The target is a bacterial DUF6265 domain-containing protein.

Target sequence: MCFKFALFASILIMANNSLADNTIQDLQWLQGCWQPVGAETGSEEHWLTPAGGSMLGVGRTVRKSKTIAWEFMRIQENGDSLVFTAIPSGKPEASFQLLSLNKQRVVFENPRPEFPQRVIYQLNADGSLLGRIEGQMKDQEKGIDFPMQRISCNQQ

Starting minibinder sequence: MISFSDISYEEAVEILKEKVEYIKENGSLPSSNLIPGYAIIENYDAEGIPDEEFEELADEFLELAR

Structure prediction before any mutation:
């Protein structure tokens, strides 16, 4: 009578869930220096190489020959997952938890009432990077894309 | 330049107006509410500046957000 304890199927499901690890090395493709398309010279986003369970980043926005905004960023391992933290222009930080990670795309989410709720990076096949913020704005799903090209970190 | 936003020009102007008015009334915005303002300005600057109204709102937002 082995009570069809096909309960081992349940065990297989639990084992599958415990095998999914996300490490900072899975984001190695984000490292380097990036310039937003159409942006004024000096507007850049830089990401250090993965190390110590983290990647550190900095963004600068130049407009009319002046730095008008800057942002420090960190992606950090936290348990089996990742956390994106942004610190815009010395203002209080905002953090987004890993929602999904593929070989070329990462999505972080903070389910809060104010846009944006998601921060996205995607490496395209041509080597360009897409940054994106998205979420609910006035009861509609909206997004803003920041296409970027890789640049030399030593040329700006 | 190609727009990569599904936020219309009219929506972008209205959002900047609301943020400018909020800062004038309250003295500041929470930092997470500044992010969409910077993003809108950066996106529309990349397309070329559409007109004088947008430029004036962008300049005012950036000054108030400092």
């Amino acid at each position: 009578m082995c009570f069809k304890f096909a309960l081992f199927a349940s065990i297989l499901i639990m084992a599958n869930n415990s095998l999914a690890d996300n490490t900072i090395q899975d984001l190695q493709w984000l490292q380097g220096c990036w310039q937003p398309v159409g942006a004024e010279t000096g507007s850049e986003e830089h990401w250090l190489t993965p190390a110590g369970g983290s990647m550190l980043g900095v963004g600068r926005t130049v407009r009319k020959s002046k730095t008008i905004a800057w942002e420090f960023m960190r992606i950090q391992e936290n348990g089996d997952s990742l956390v994106f933290t942004a610190i815009p222009s010395g203002k209080p930080e905002a953090s987004f938890q890993l929602l999904s990670l593929n070989k070329q795309r990462v999505v972080f989410e903070n389910p809060r009432p104010e846009f944006p709720q998601r921060v996205i990076y995607q490496l395209n096949a041509d080597g360009s990077l897409l940054g994106r913020i998205e979420g609910q704005m006035k009861d509609q799903e909206k997004g803003i894309d920041f296409p970027m090209q890789r640049i030399s970190c030593n040329q700006q | 330049m190609i727009s990569f936003s599904d936020i219309s020009y009219e929506e972008a102007v209205e959002i900047l107006k609301e943020k400018v008015e909020y800062i004038k009334e309250n003295g500041s915005l929470p930092s997470s509410n500044l992010i969409p303002g910077y993003a809108i300005i950066e996106n529309y600057d990349a397309e070329g500046i559409p007109d004088e109204e947008f430029e004036e709102l962008a300049d005012e937002f950036l000054e108030l957000a400092r």

Nothing here was measured: all structures and effects on binding are computed predictions.

Does F4W/N43W give this binder better predicted affinity for the target than the starting design has?

Result: No, predicted affinity is far poorer, and the mutant is discarded. The binder's loop residue F4 lies against target D145 and P147, and its N43, in helix 2, against target I144. The mutant cannot be placed reliably. Tryptophan may be too bulky, but neither mutation can be blamed alone.

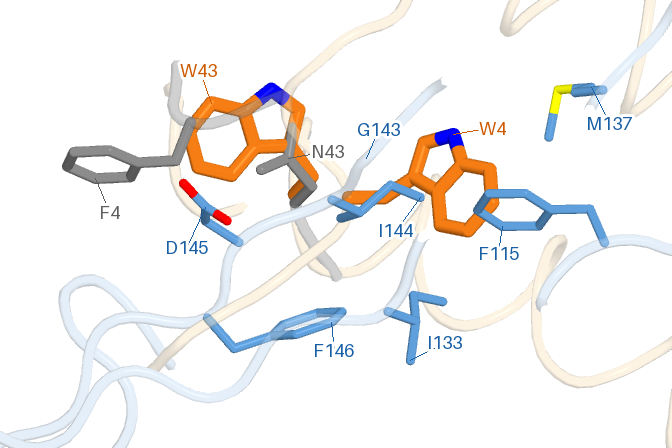
F4W/N43W laid onto the earlier pose near target I144, D145 and F146, with old side chains gray, new ones orange and target residues blue. Throughout, dashed lines are the polar contacts of just the one model drawn; the text goes by what most predictions agree on, which may be fewer bonds.

What is the predicted outcome of S5P/I40R for complex formation?

Result: Complex formation is predicted to be strongly disfavoured, so the starting design stays. Binder S5, in the loop, rests on target I144, which I40 in helix 2 only grazes. No dependable binding mode emerges for the mutant. Proline might distort the loop, or arginine might bring charge too near a nonpolar surface.

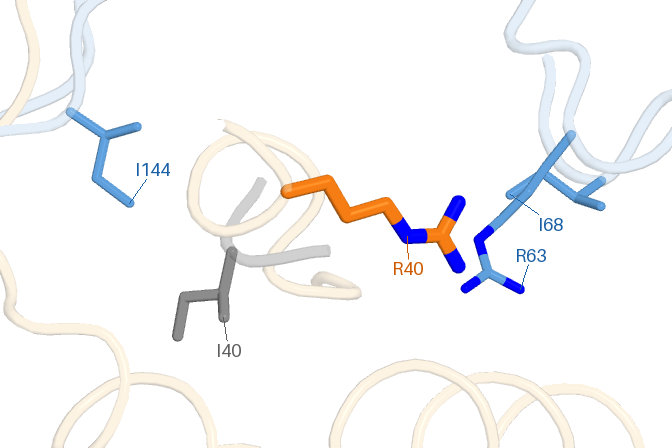
I40R laid onto the earlier pose, with target R63, I68 and I144.

How would S32N/N33Q change the interaction with the target?

Result: It is predicted to strengthen it, and this becomes the best design so far. In binder helix 2, position 32 gives up a hydrogen bond to target R112 and keeps only glancing contacts. Where N33 leaned on target E114, Q33 hydrogen-bonds to the backbone of target F115. Glutamine's longer reach may help, though the two mutations are not tested separately.

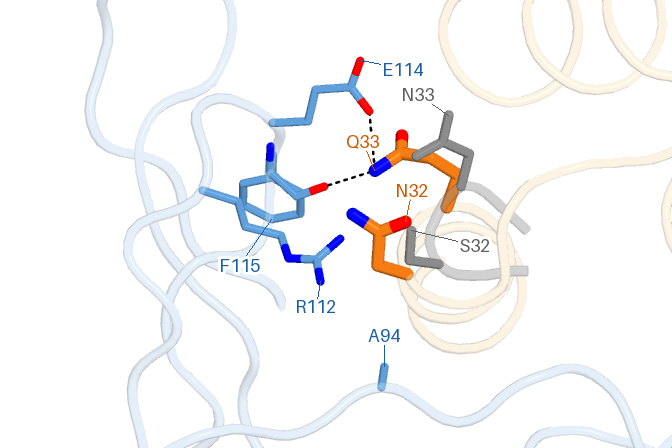
S32N/N33Q with target A94, R112, E114 and F115.

Does D45K give better predicted affinity than the best design so far has?

Result: No, predicted affinity is poorer, and D45 stays. This helix 2 aspartate forms a salt bridge with target R63, whereas lysine only brushes target G38 and E40. Reversing the charge removes the pairing, which probably explains the loss.

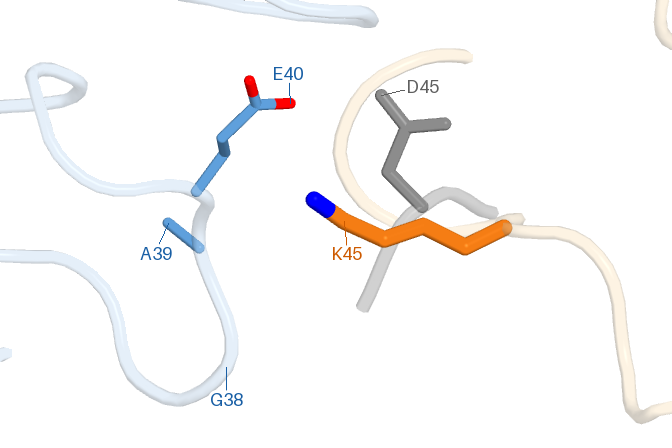
D45K near target G38 and E40, with the old binder laid onto the new pose.

What effect is I41Y/A65Q expected to have on complex formation?

Result: It is expected to be strongly disfavoured, and both mutations are dropped. Binder I41 in helix 2 has only marginal contact with target R63, as does A65 in helix 3 with target K91. The mutant has no trustworthy modelled placement, and such light contacts do not explain so large a loss.

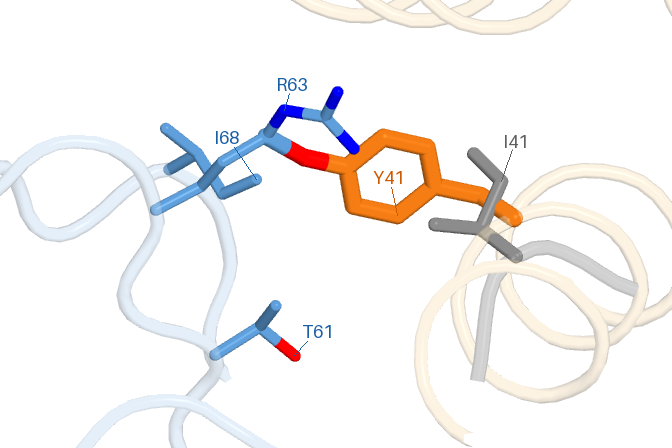
I41Y with target T61, R63 and I68.

How would I40Y alter the interaction?

Result: It is predicted to weaken it, so I40 remains. Either side chain reaches from helix 2 to target I144. With tyrosine, however, binder A39 leaves target I133 and binder N43 loses a hydrogen bond to the backbone of target D145. Other contacts form, suggesting that the larger ring shifts how the helix sits.

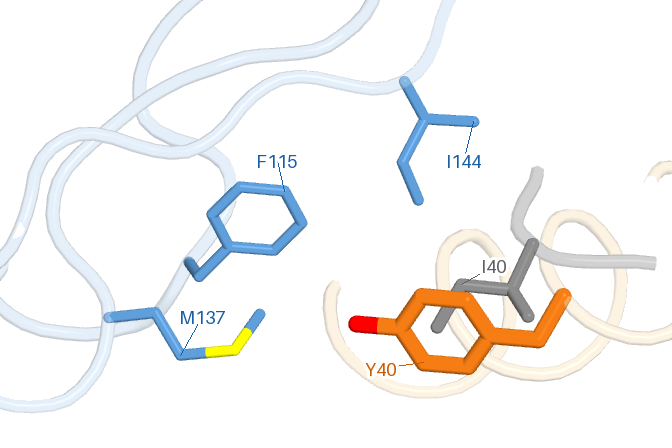
I40Y with target F115, M137 and I144.

Does E18F/I35K improve predicted affinity over the best design so far?

Result: No, predicted affinity falls, and neither mutation is kept. In binder helix 1, E18 pairs with target K138, while F18 finds no lasting partner. In helix 2, K35 retains the contact I35 had with target I133, touches target F146 and forms a salt bridge with target E71. Losing the old charge pair or partly burying lysine may outweigh these gains.

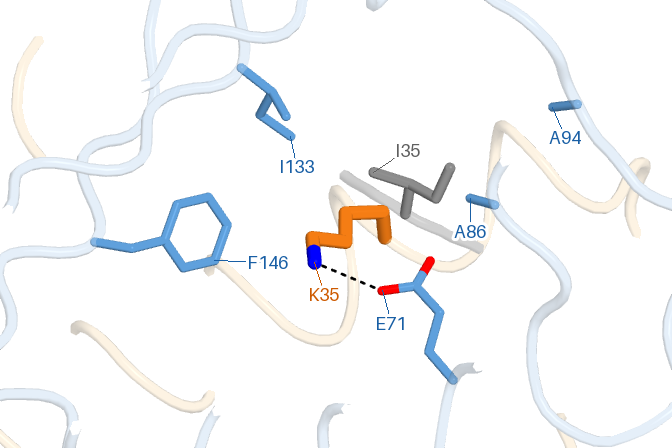
I35K with target E71, I133 and F146.

What is the predicted outcome of L62I for complex formation?

Result: Complex formation is predicted to be strongly favoured, making this the best design so far. Both isomers sit in helix 3 against target I68. Elsewhere, binder E42 gains a hydrogen bond to target T61 and binder F4 reaches target V37, while some helix 2 contacts disappear. Isoleucine branches closer to the backbone and may seat the binder differently, though the contacts do not clearly account for the size of the gain.

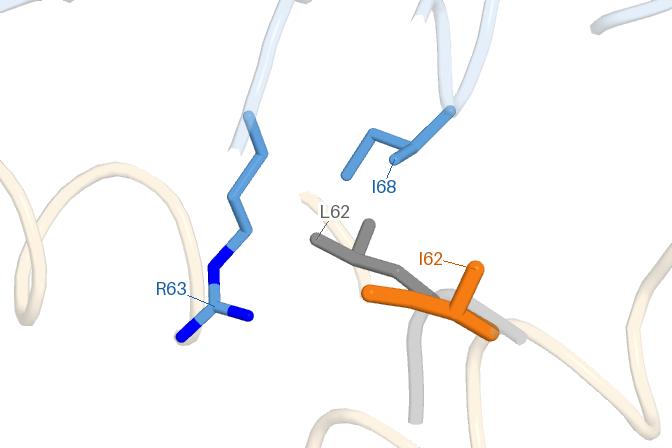
L62I with target R63 and I68.

How would L34Q change the interaction with the target?

Result: It is predicted to weaken it greatly, so L34 stays. Both residues lie in helix 2 against target K91, but the mutant loses the contacts of binder F4, N43 and R66 with target V37, I144 and K91, respectively. Leucine plausibly suits the hydrocarbon stem of that lysine better than a polar amide does.

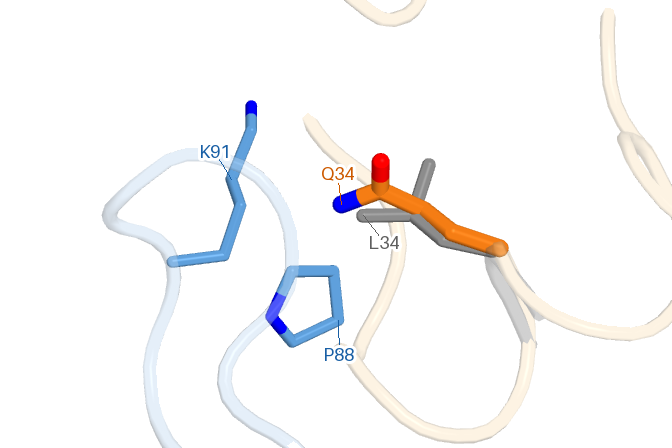
L34Q with target P88 and K91.

Does L34F/A46S give better predicted affinity than the best design so far?

Result: No, predicted affinity is poorer, and the pair is set aside. These helix 2 positions keep their partners, target K91 for 34 and target G38 for 46, while binder S31 trades packing against target P88 for P92. The ring may fit less well than leucine, or serine less well than alanine; the contacts do not settle it.

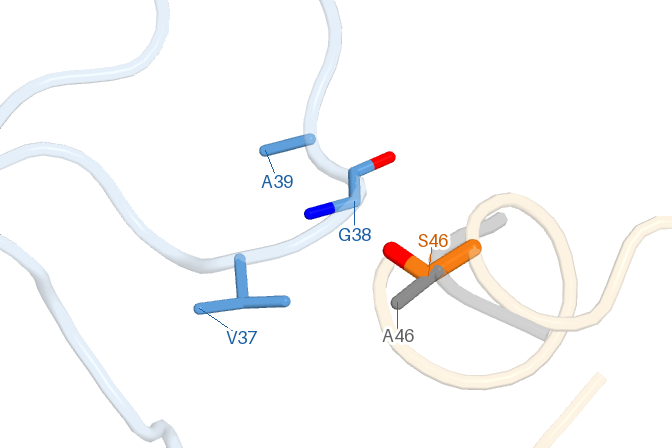
A46S with target V37, G38 and A39.

What should F4I do to complex formation?

Result: It is predicted to be disfavoured, and F4 is retained. The backbone hydrogen bond between this loop position and target D145 survives, but isoleucine loses the ring's packing against target V37, D145 and P147. A broad, flat side chain seems to cover this patch better than a compact, branched one.

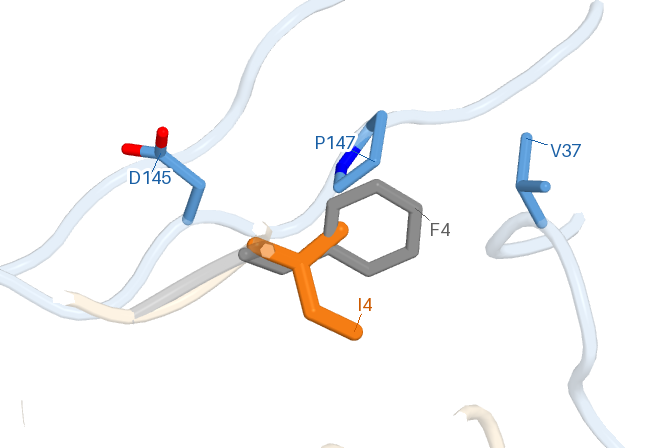
F4I with target V37, D145 and P147.

How would R66Q affect the interaction?

Result: It is predicted to change little, and the design keeps R66. This last residue of the binder has a backbone-mediated hydrogen bond with target K91, whereas glutamine only skims target I68 and K91. A bond at a potentially mobile chain end may be worth little.

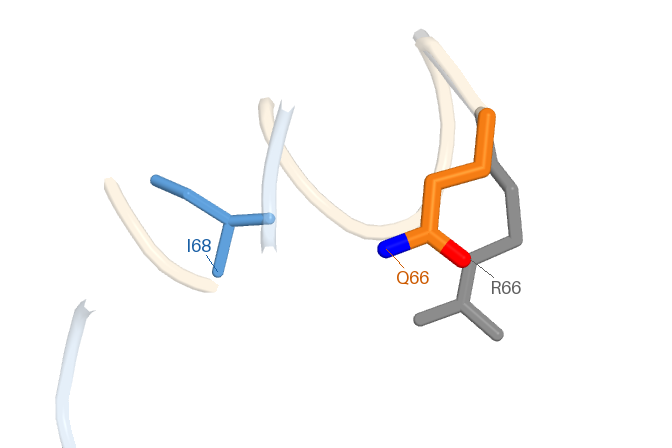
R66Q with target I68.

Does I62S raise predicted affinity above that of the best design so far?

Result: No, predicted affinity drops, so I62 stays. Serine still meets target I68 from helix 3, but two contacts that arrived with isoleucine vanish: binder F4 with target V37, and the hydrogen bond from binder E42 to target T61. Since leucine also does worse, both shape and nonpolar surface probably matter here.

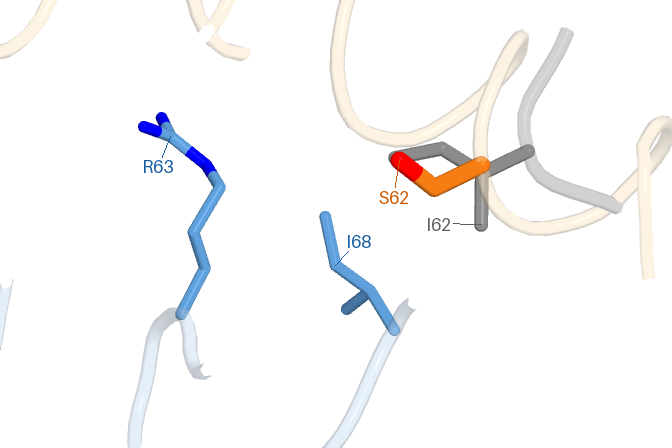
I62S with target R63 and I68.

What is the predicted outcome of P36F for complex formation?

Result: Complex formation is predicted to be favoured, and the mutant becomes the best design so far. In helix 2, proline rests on target F115 and P116, while phenylalanine spans target F115, M137 and I144. Binder Y38 also gains packing against target I68 and a hydrogen bond to its backbone. The ring appears to fill a hydrophobic patch well enough to offset losses that include a salt bridge from binder E14 to target K138.

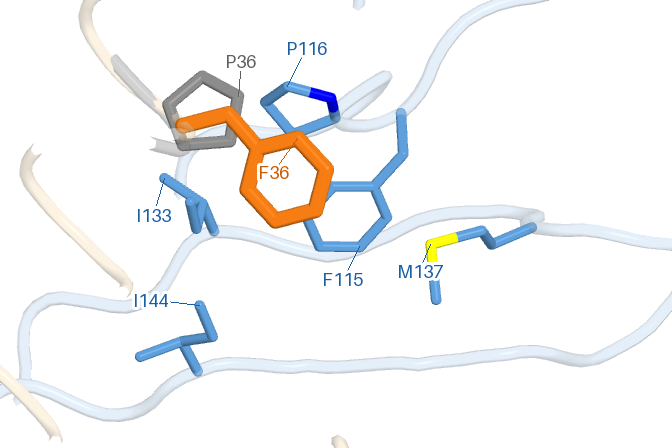
P36F with target F115, P116, M137 and I144.

How would I7L change the interaction with the target?

Result: The prediction is about the same, and I7 is kept. This loop isoleucine touches target M137, K142 and I144, while leucine holds only K142. Binder S5 also loses its contacts with target G143 and I144. The contacts do not explain why this costs so little.

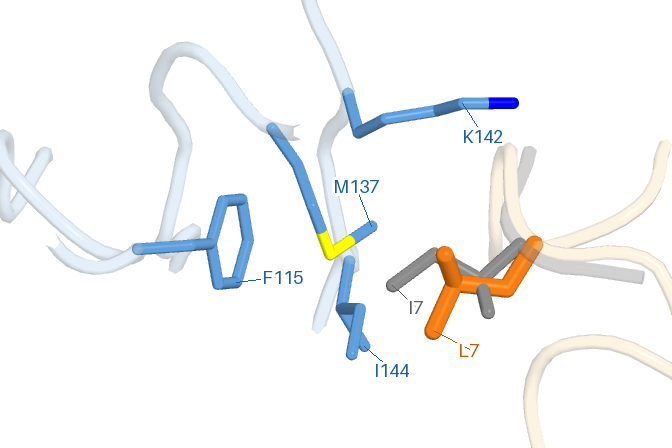
I7L with target M137, K142 and I144.

Does F36L give better predicted affinity than the best design so far has?

Result: No, predicted affinity is poorer, so F36 stays. Leucine reaches target F115 and M137 from helix 2 but misses I144. Salt bridges from binder E14 and E18 to target K138 appear without making up the difference, suggesting that the ring's wider coverage matters more.

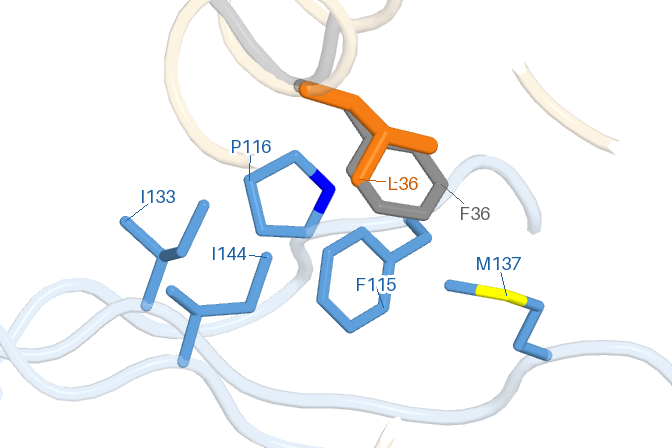
F36L with target F115, M137 and I144.

The best design overall carries S32N/N33Q/P36F/L62I and is predicted to bind far better than the starting design, with a confidently modelled interface.

Final sequence: MISFSDISYEEAVEILKEKVEYIKENGSLPSNQLIFGYAIIENYDAEGIPDEEFEELADEFIELAR

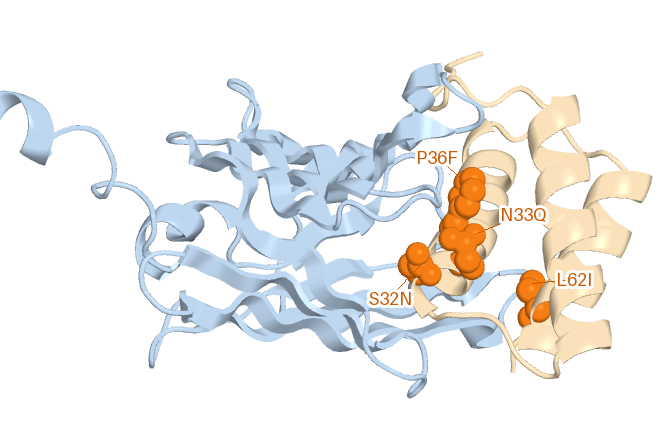
The final complex, with the target pale blue, the binder pale orange and the side chains changed from the start as orange spheres.

The predictions favour a binder with closely fitted nonpolar side chains: phenylalanine at 4 over target V37 and P147, leucine at 34 against target K91, phenylalanine at 36 across target F115, M137 and I144, and isoleucine at 62 beside target I68. Hydrophobicity alone is not enough, since isoleucine at 4 and leucine at 36 or 62 all fare worse.

Among polar residues, they favour aspartate at 45 facing target R63, and N32 with Q33 as a pair. The final model also has binder E55 and D59 paired with target R63 and K64, binder E42 hydrogen-bonded to target T61, and the backbone of binder F4 and D6 bonded to the target strand at D145 and G143, although these interactions are not tested on their own.

Binder positions 7 and 66 tolerate leucine and glutamine, respectively. The predictions argue against lysine at 45, glutamine at 34, serine at 62, tyrosine at 40, and tryptophans at 4 and 43 together.